# Side-chain swaps in a minibinder against COX assembly mitochondrial protein

The target is COX assembly mitochondrial protein from Aculeata.

Target sequence: MRIMTKTEMTVPWKGGPHDLGDPDDKSLRKVEKDVLIPQIMRDRAKTEKCVQEVEEFTECCKKTYILMPFQCKAQNTALVDCLTKWYNDSTFQEECKEQYLNERSQYRRTGIPQRSKFSRMQSNT

Starting binder sequence: DEEEIKRIMRRIMEEALDRWMEEEEEEEEEEEEDEEEEEPRRQRILIMLFYFDIMEDFFDQGNFAAAVAAFLLFLAA

Predicted starting complex, target first:
């Protein structure tokens, strides 16, 4: 009787305890690589890596609503440069990938979404 | 009309996101290039989406003028 897998006994297709996917799976689907992990990268760049640049950009935008955009060109360039730096950083990419995998694993294990807008895409078909 | 313009810009952002997802898939199928060439295109899309995130924050705060400024700076980038 132990010949059946967890998926065949408890959850179909190695679907984990809540039929959401295998919590121990480390593979990534195309939507996860192309949409969800990049969202994490943007969130972390905004709140951890490029905080100053975002603040200066947003404050400039608030002041120049009538003026031509070139008054914020320096802030715009600084923001793009910072984003380019961190989006090319392979260590940062791996950190965001690991964060996503941990969040997906917790969701598949507990059934409790870590981010509400990600939950549909994090479940295995 | 300020509210109508807000709706138009939000719709443009949503359509751009949908096209971005389609273009990402098409670029992977059409191009035979190595990983280095695809990475710069993906990076440009990530930066574009970062701007859309900032614009959405301004819309949520009700600061339409700042959202327009961010949109124009995105176009200039």
């Amino acid at each position: 009787m132990r010949i059946m897998t967890k998926t065949e006994m408890t959850v179909p297709w190695k679907g984990g305890p809540h039929d959401l996917g295998d919590p121990d799976d480390k593979s990534l689907r195309k939507v996860e690589k192309d949409v969800l992990i990049p969202q994490i990268m943007r969130d972390r760049a905004k709140t951890e890596k490029c905080v100053q640049e975002v603040e200066e950009f947003t404050e400039c935008c608030k002041k120049t609503y009538i003026l031509m955009p070139f008054q914020c060109k320096a802030q715009n360039t600084a923001l793009v440069d910072c984003l380019t730096k961190w989006y090319n950083d392979s260590t940062f990419q791996e950190e965001c990938k690991e964060q996503y995998l941990n969040e997906r694993s917790q969701y598949r294990r507990t059934g409790i979404p870590q981010r509400s807008k990600f939950s549909r895409m994090q479940s295995n078909t | 009309d300020e509210e109508e313009i807000k709706r138009i810009m939000r719709r443009i952002m949503e359509e751009a996101l949908d096209r971005w997802m389609e273009e990402e898939e098409e670029e992977e199928e059409e191009e035979e290039e190595d990983e280095e060439e695809e990475e710069p295109r993906r990076q440009r899309i990530l930066i574009m989406l970062f701007y859309f995130d900032i614009m959405e924050d301004f819309f949520d705060q009700g600061n339409f003028a700042a959202a327009v400024a961010a949109f124009l700076l995105f176009l200039a980038a």

All structures and binding effects described here are computed, not measured.

## Step 1: Trp20Phe and Ile54Thr

In the starting binder, Trp20 grazes target Asp34 and Val35, while Ile54 rests against target Phe57. The predicted effect of swapping both is negative. No reliable pose emerges; a smaller, polar threonine may cover Phe57 poorly, though either swap could be responsible.

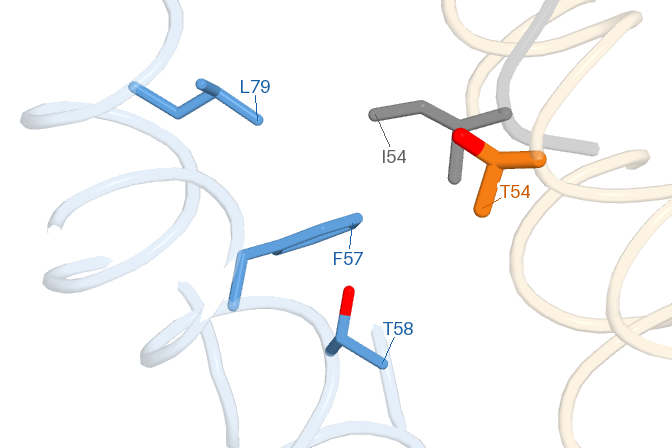
Ile54Thr, with the old side chain gray, the new one orange, and target Phe57, Thr58 and Leu79 blue. Here and below, any dashes link polar atoms that lie close in one sampled model; the text goes by what most predictions agree on, which may be fewer bonds.

## Step 2: Ala66Gly and Leu72Lys

On the binder's third helix, Ala66 meets target Cys61 and Lys62, and Leu72 meets target Pro69. The pair is computed to be unfavorable. The binder cannot be placed with confidence. Glycine removes a contacting methyl group and may loosen the helix, but its effect is not isolated.

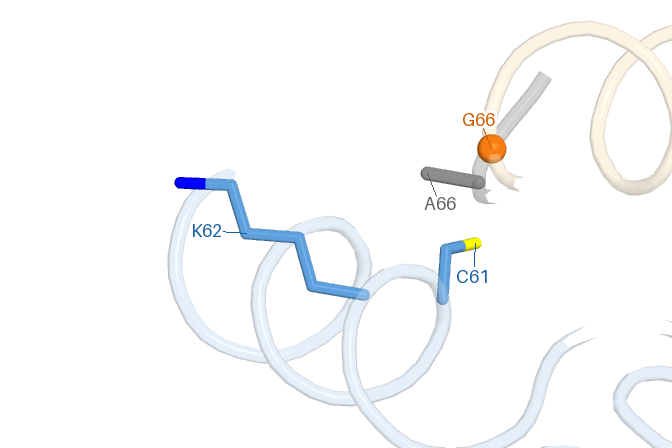
Ala66Gly beside target Cys61 and Lys62.

## Step 3: Tyr51Phe

Tyr51, on the binder's second helix, lies against target Phe57 and Val80 and hydrogen-bonds to Asn76. Removing its hydroxyl is predicted to destabilize the complex. Phenylalanine touches all three residues plus target Leu79, suggesting that the lost hydrogen bond outweighs the added packing.

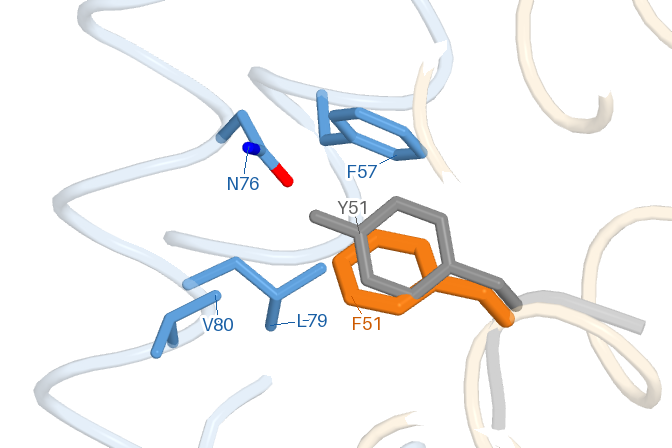
Tyr51Phe among target Phe57, Asn76, Leu79 and Val80.

## Step 4: Ala69Asn

Ala69, on the binder's third helix, touches only target Cys61. The predicted effect is positive, and this variant replaces the start as the best design so far. Asn69 hydrogen-bonds to the backbone of target Cys61, Thr64 and Leu67 and touches Pro69, while binder Leu72 gains contact with target Leu67. The amide probably helps by satisfying backbone groups that a methyl cannot.

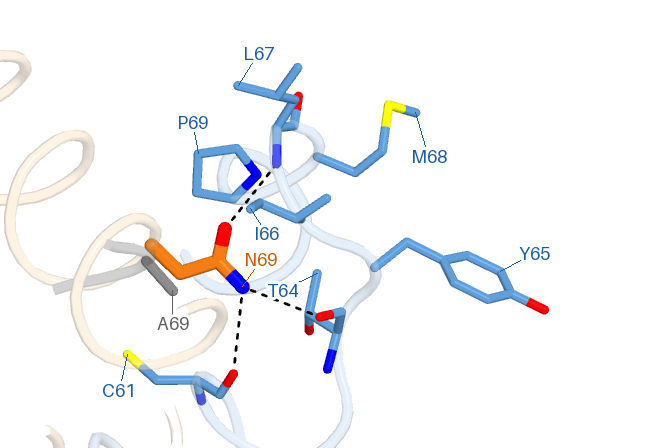
Ala69Asn with target Cys61 and the stretch from Thr64 to Pro69.

## Step 5: Glu24Met

On the binder's first helix, Glu24 sits near target Asp34, another negative charge. The swap is computed to be neutral and is not kept. Methionine replaces the like-charge pairing with a packing contact, so that repulsion probably costs little.

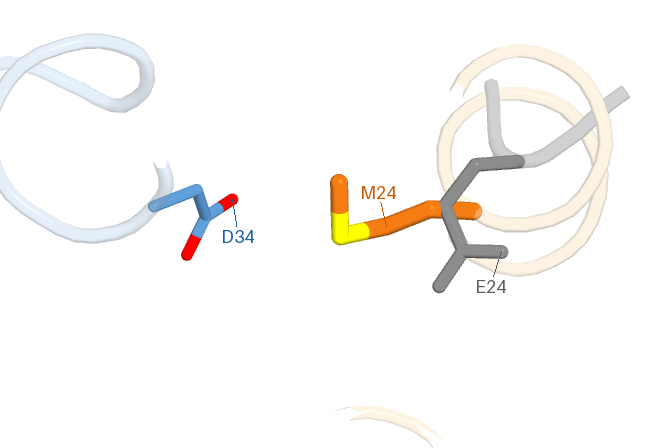
Glu24Met near target Asp34, with the old binder overlaid on the new pose.

## Step 6: Tyr51Leu and Phe58Leu

Binder Tyr51 engages target Phe57, Asn76 and Val80, and binder Phe58 covers target Thr58, Cys61 and Lys62. Replacing both rings is predicted to destabilize the complex greatly. No dependable pose results. Leucine offers less surface and no hydroxyl, which could matter at either position.

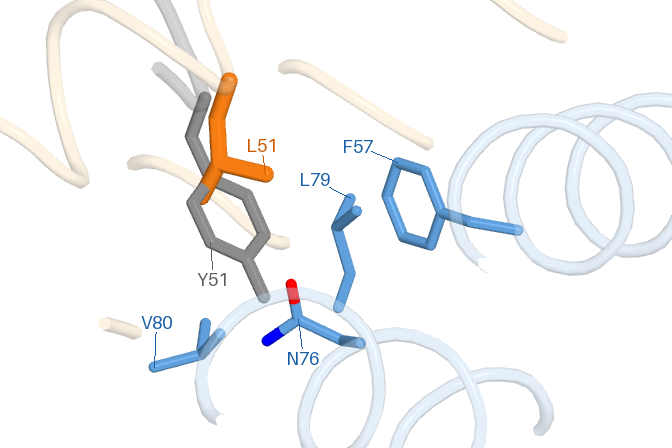
Tyr51Leu among target Phe57, Asn76, Leu79 and Val80.

## Step 7: Phe50His and Ala70Leu

Binder Phe50 nestles among target Arg42, Ala45, Lys46, Val54, Leu79 and Leu83, while binder Ala70 faces target Phe57. The predicted effect is strongly negative. The binding geometry becomes uncertain. Histidine may be too polar for its largely greasy pocket, leucine too bulky beside Phe57, or both.

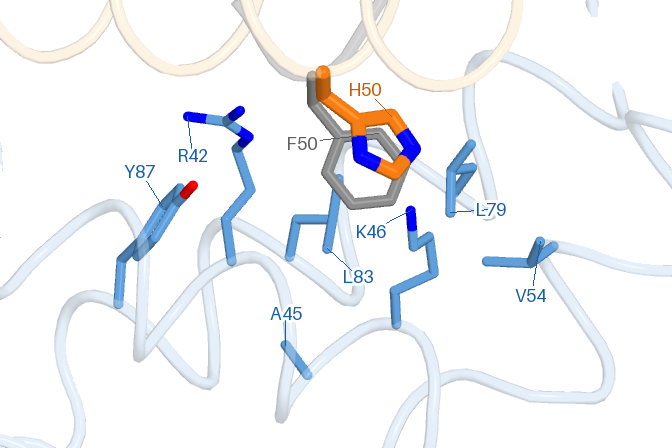
Phe50His with target residues including Arg42, Val54, Leu79 and Leu83.

## Step 8: Gln43Asp and Ala70Tyr

Gln43, on the binder's second helix, hydrogen-bonds to target Thr84 and Asn88; binder Ala70 abuts target Phe57. Together the swaps are computed to be highly unfavorable. Without a trustworthy pose, the cause is conjecture: aspartate cannot donate hydrogen bonds as glutamine does, and tyrosine may not fit where alanine did.

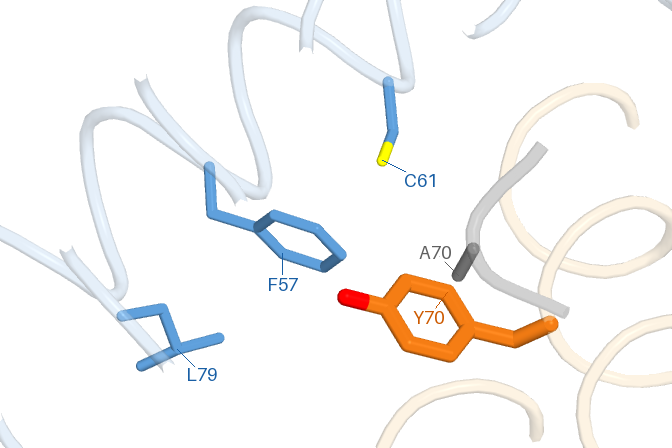
Ala70Tyr, overlaid on the earlier design's pose, with target Phe57, Cys61 and Leu79.

## Step 9: Glu38Leu and Phe58Pro

Both sites lie on the binder's second helix, where Glu38 has no lasting target contact and Phe58 covers target Thr58, Cys61 and Lys62. A large destabilization is predicted. The binder finds no clear placement. Proline is the likelier culprit, since it removes the ring and tends to break helices.

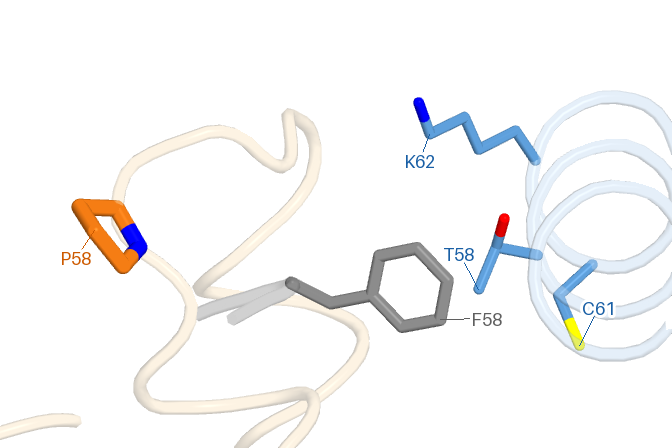
Phe58Pro, overlaid on the earlier design's pose, with target Thr58, Cys61 and Lys62.

## Step 10: Phe50Tyr

This swap adds a hydroxyl to binder Phe50, in the pocket lined by target Val54, Leu79 and Leu83. It is computed to be very unfavorable. No convincing complex forms, which suggests that the pocket lacks the room or a polar partner for the hydroxyl.

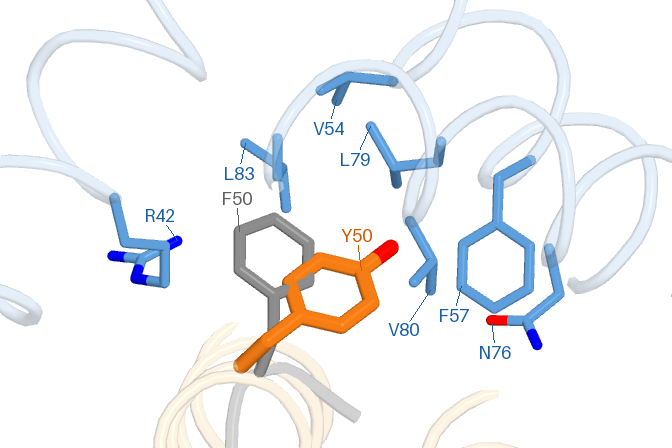
Phe50Tyr with target residues including Val54, Phe57, Leu79 and Leu83.

## Step 11: Phe58Met

Binder Phe58 spans target Thr58, Cys61 and Lys62. With methionine there, the predicted effect is negative. Only the Thr58 contact survives, and binder Leu73 loses a backbone hydrogen bond to target Asn76. A flexible chain apparently covers this patch less well than a broad ring.

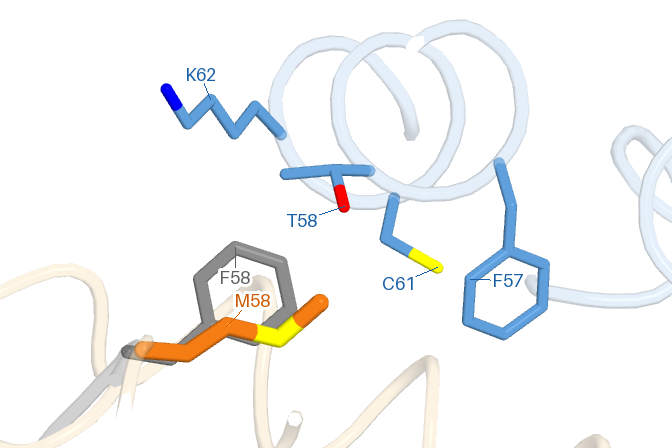
Phe58Met beside target Phe57, Thr58, Cys61 and Lys62.

## Step 12: Glu28Lys and Gln61Phe

Glu28, in a binder loop, leans on target Lys30, and binder Gln61 just brushes target Lys62. The pair is predicted to destabilize the complex. Neither new residue holds a contact, and binder Phe58 loses touch with Lys62, although binder Ile47 gains target Leu83. That loss, or repulsion between lysines, may contribute.

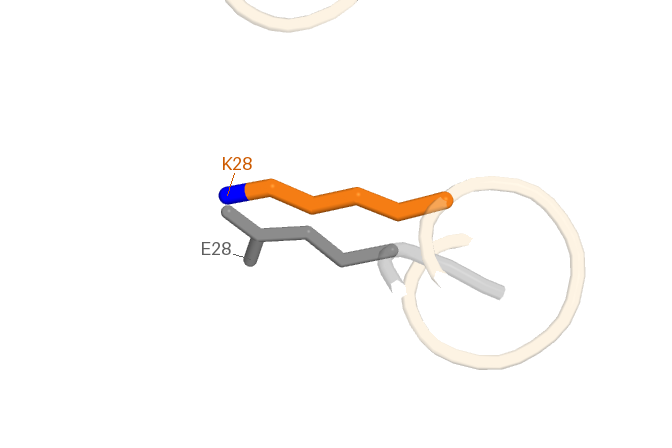
Glu28Lys, with the old binder overlaid on the new pose and no target residue near enough to draw.

## Step 13: Asn69Ile

Binder Asn69 hydrogen-bonds to the target backbone at Cys61, Thr64 and Leu67. Isoleucine is computed to be unfavorable. It touches target Cys61, Ile66 and Pro69 but makes none of those bonds, supporting the idea that this site rewards polar pairing over bulk.

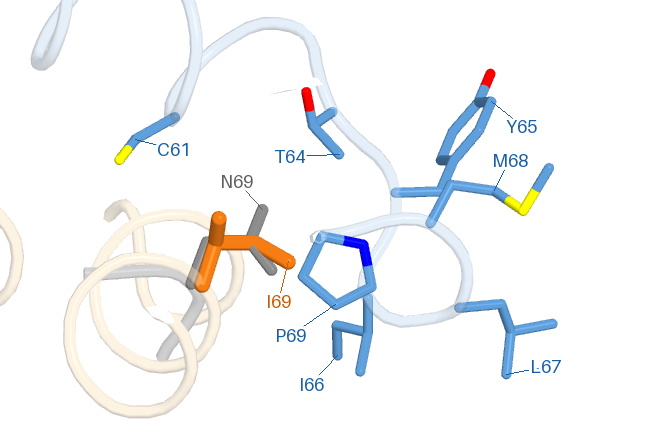
Asn69Ile with target Cys61 and the stretch from Thr64 to Pro69.

## Step 14: Val68Leu

Val68, on the binder's third helix, touches target Ile66. Predicted stability is essentially unchanged, so valine stays. Leucine reaches the same partner while binder Leu72 loses target Leu67; the extra carbon seems to add little.

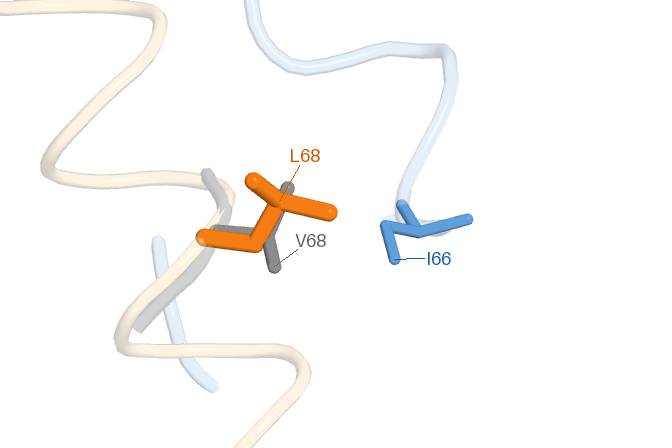
Val68Leu beside target Ile66.

## Step 15: Glu28Gln

This swap removes the charge from binder Glu28, next to target Lys30. The predicted effect is neutral, and glutamate is retained. The Lys30 contact disappears, as does that between binder Val68 and target Ile66, so both appear dispensable.

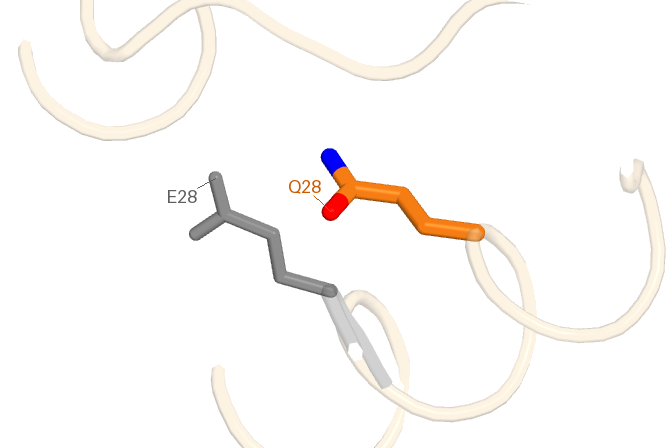
Glu28Gln, with the old binder overlaid on the new pose and no target residue within drawing range.

## Step 16: Gln43Thr and Leu72Lys

Binder Gln43 hydrogen-bonds to target Thr84 and Asn88, while binder Leu72 lies against target Leu67 and Pro69. The pair is predicted to stabilize the complex greatly, and both swaps join Asn69 in the best design so far.

Thr43 keeps the Asn88 bond and fits against target Thr84 and Tyr87, whereas Lys72 has no persistent partner. Binder Ile47, Ile54 and Asn69 gain contacts with target Leu83, Thr58 and Met68, respectively, while contacts with target Ile66 and Pro69 fade. The shorter threonine may let the helix seat more closely. Lys72 also appeared in the unfavorable pair of step 2, but neither swap is tested alone, so the credit cannot be divided.

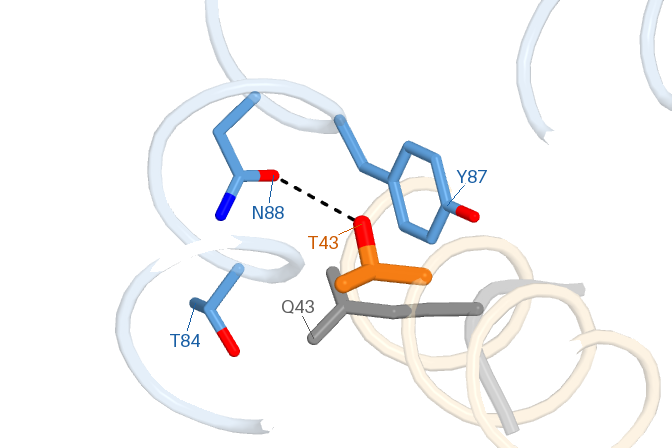
Gln43Thr with target Thr84, Tyr87 and Asn88.

## Step 17: Leu73Ala

Leu73, on the binder's third helix, sits among target Phe57, Met68, Cys72 and Asn76. Trimming it has a negative predicted effect. Alanine retains only the Phe57 contact and the backbone hydrogen bond to Asn76, probably leaving a hydrophobic hollow underfilled.

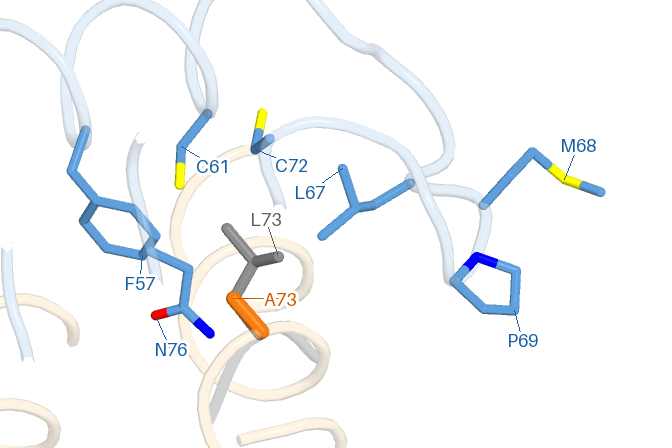
Leu73Ala with target residues including Phe57, Met68, Cys72 and Asn76.

## Step 18: Ile54Ala and Asp57Asn

Binder Ile54 contacts target Phe57 and Thr58, and binder Asp57 forms a salt bridge with target Lys46. The combination is computed to be strongly unfavorable. Ala54 scarcely reaches Phe57, Asn57 loses the bridge, and binder Tyr51, Asn69 and Ala70 also shed contacts. Lost packing and lost charge pairing may both contribute.

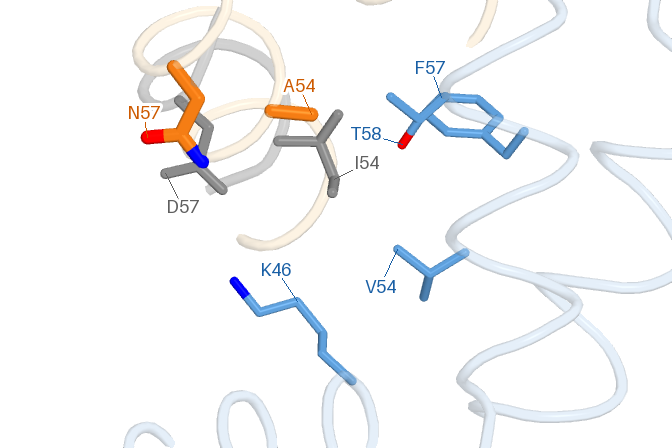
Ile54Ala and Asp57Asn with target Lys46, Val54, Phe57 and Thr58.

## The final design: Gln43Thr, Ala69Asn and Leu72Lys

The best design overall comes from step 16. It is computed to be far more favorable than the start, with a confidently predicted interface.

Final binder sequence: DEEEIKRIMRRIMEEALDRWMEEEEEEEEEEEEDEEEEEPRRTRILIMLFYFDIMEDFFDQGNFAAAVNAFKLFLAA

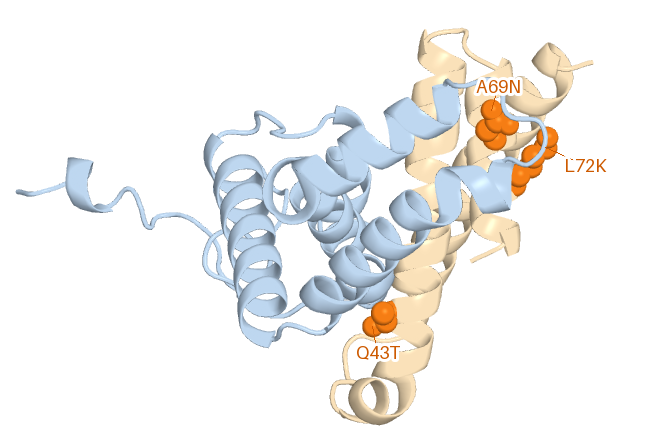
The final complex, with the target pale blue, the binder pale orange, and the side chains changed from the start as orange spheres.

## What this target wants from a binder

The predictions favor a hydrophobic face built from the binder's second and third helices. Single swaps support phenylalanine at 50 and 58, a hydrogen-bonding tyrosine at 51, leucine at 73, and an asparagine at 69 that pairs with the target backbone.

Paired swaps suggest, less firmly, threonine at binder position 43 together with lysine at 72, isoleucine at 54, small alanines at 66 and 70, and an acid at 57 facing target Lys46. Binder Leu46, Ile47 and Leu49 add packing and Asp53 pairs with target Arg42, though none of these is varied.

The predictions disfavor adding polarity at binder position 50, losing the ring at 58, shrinking 73, or removing the hydrogen-bonding groups at 51 and 69. Bulk at 70 and glycine or proline within the contact helices also look risky. The single swaps at peripheral positions 24, 28 and 68 bring no predicted gain.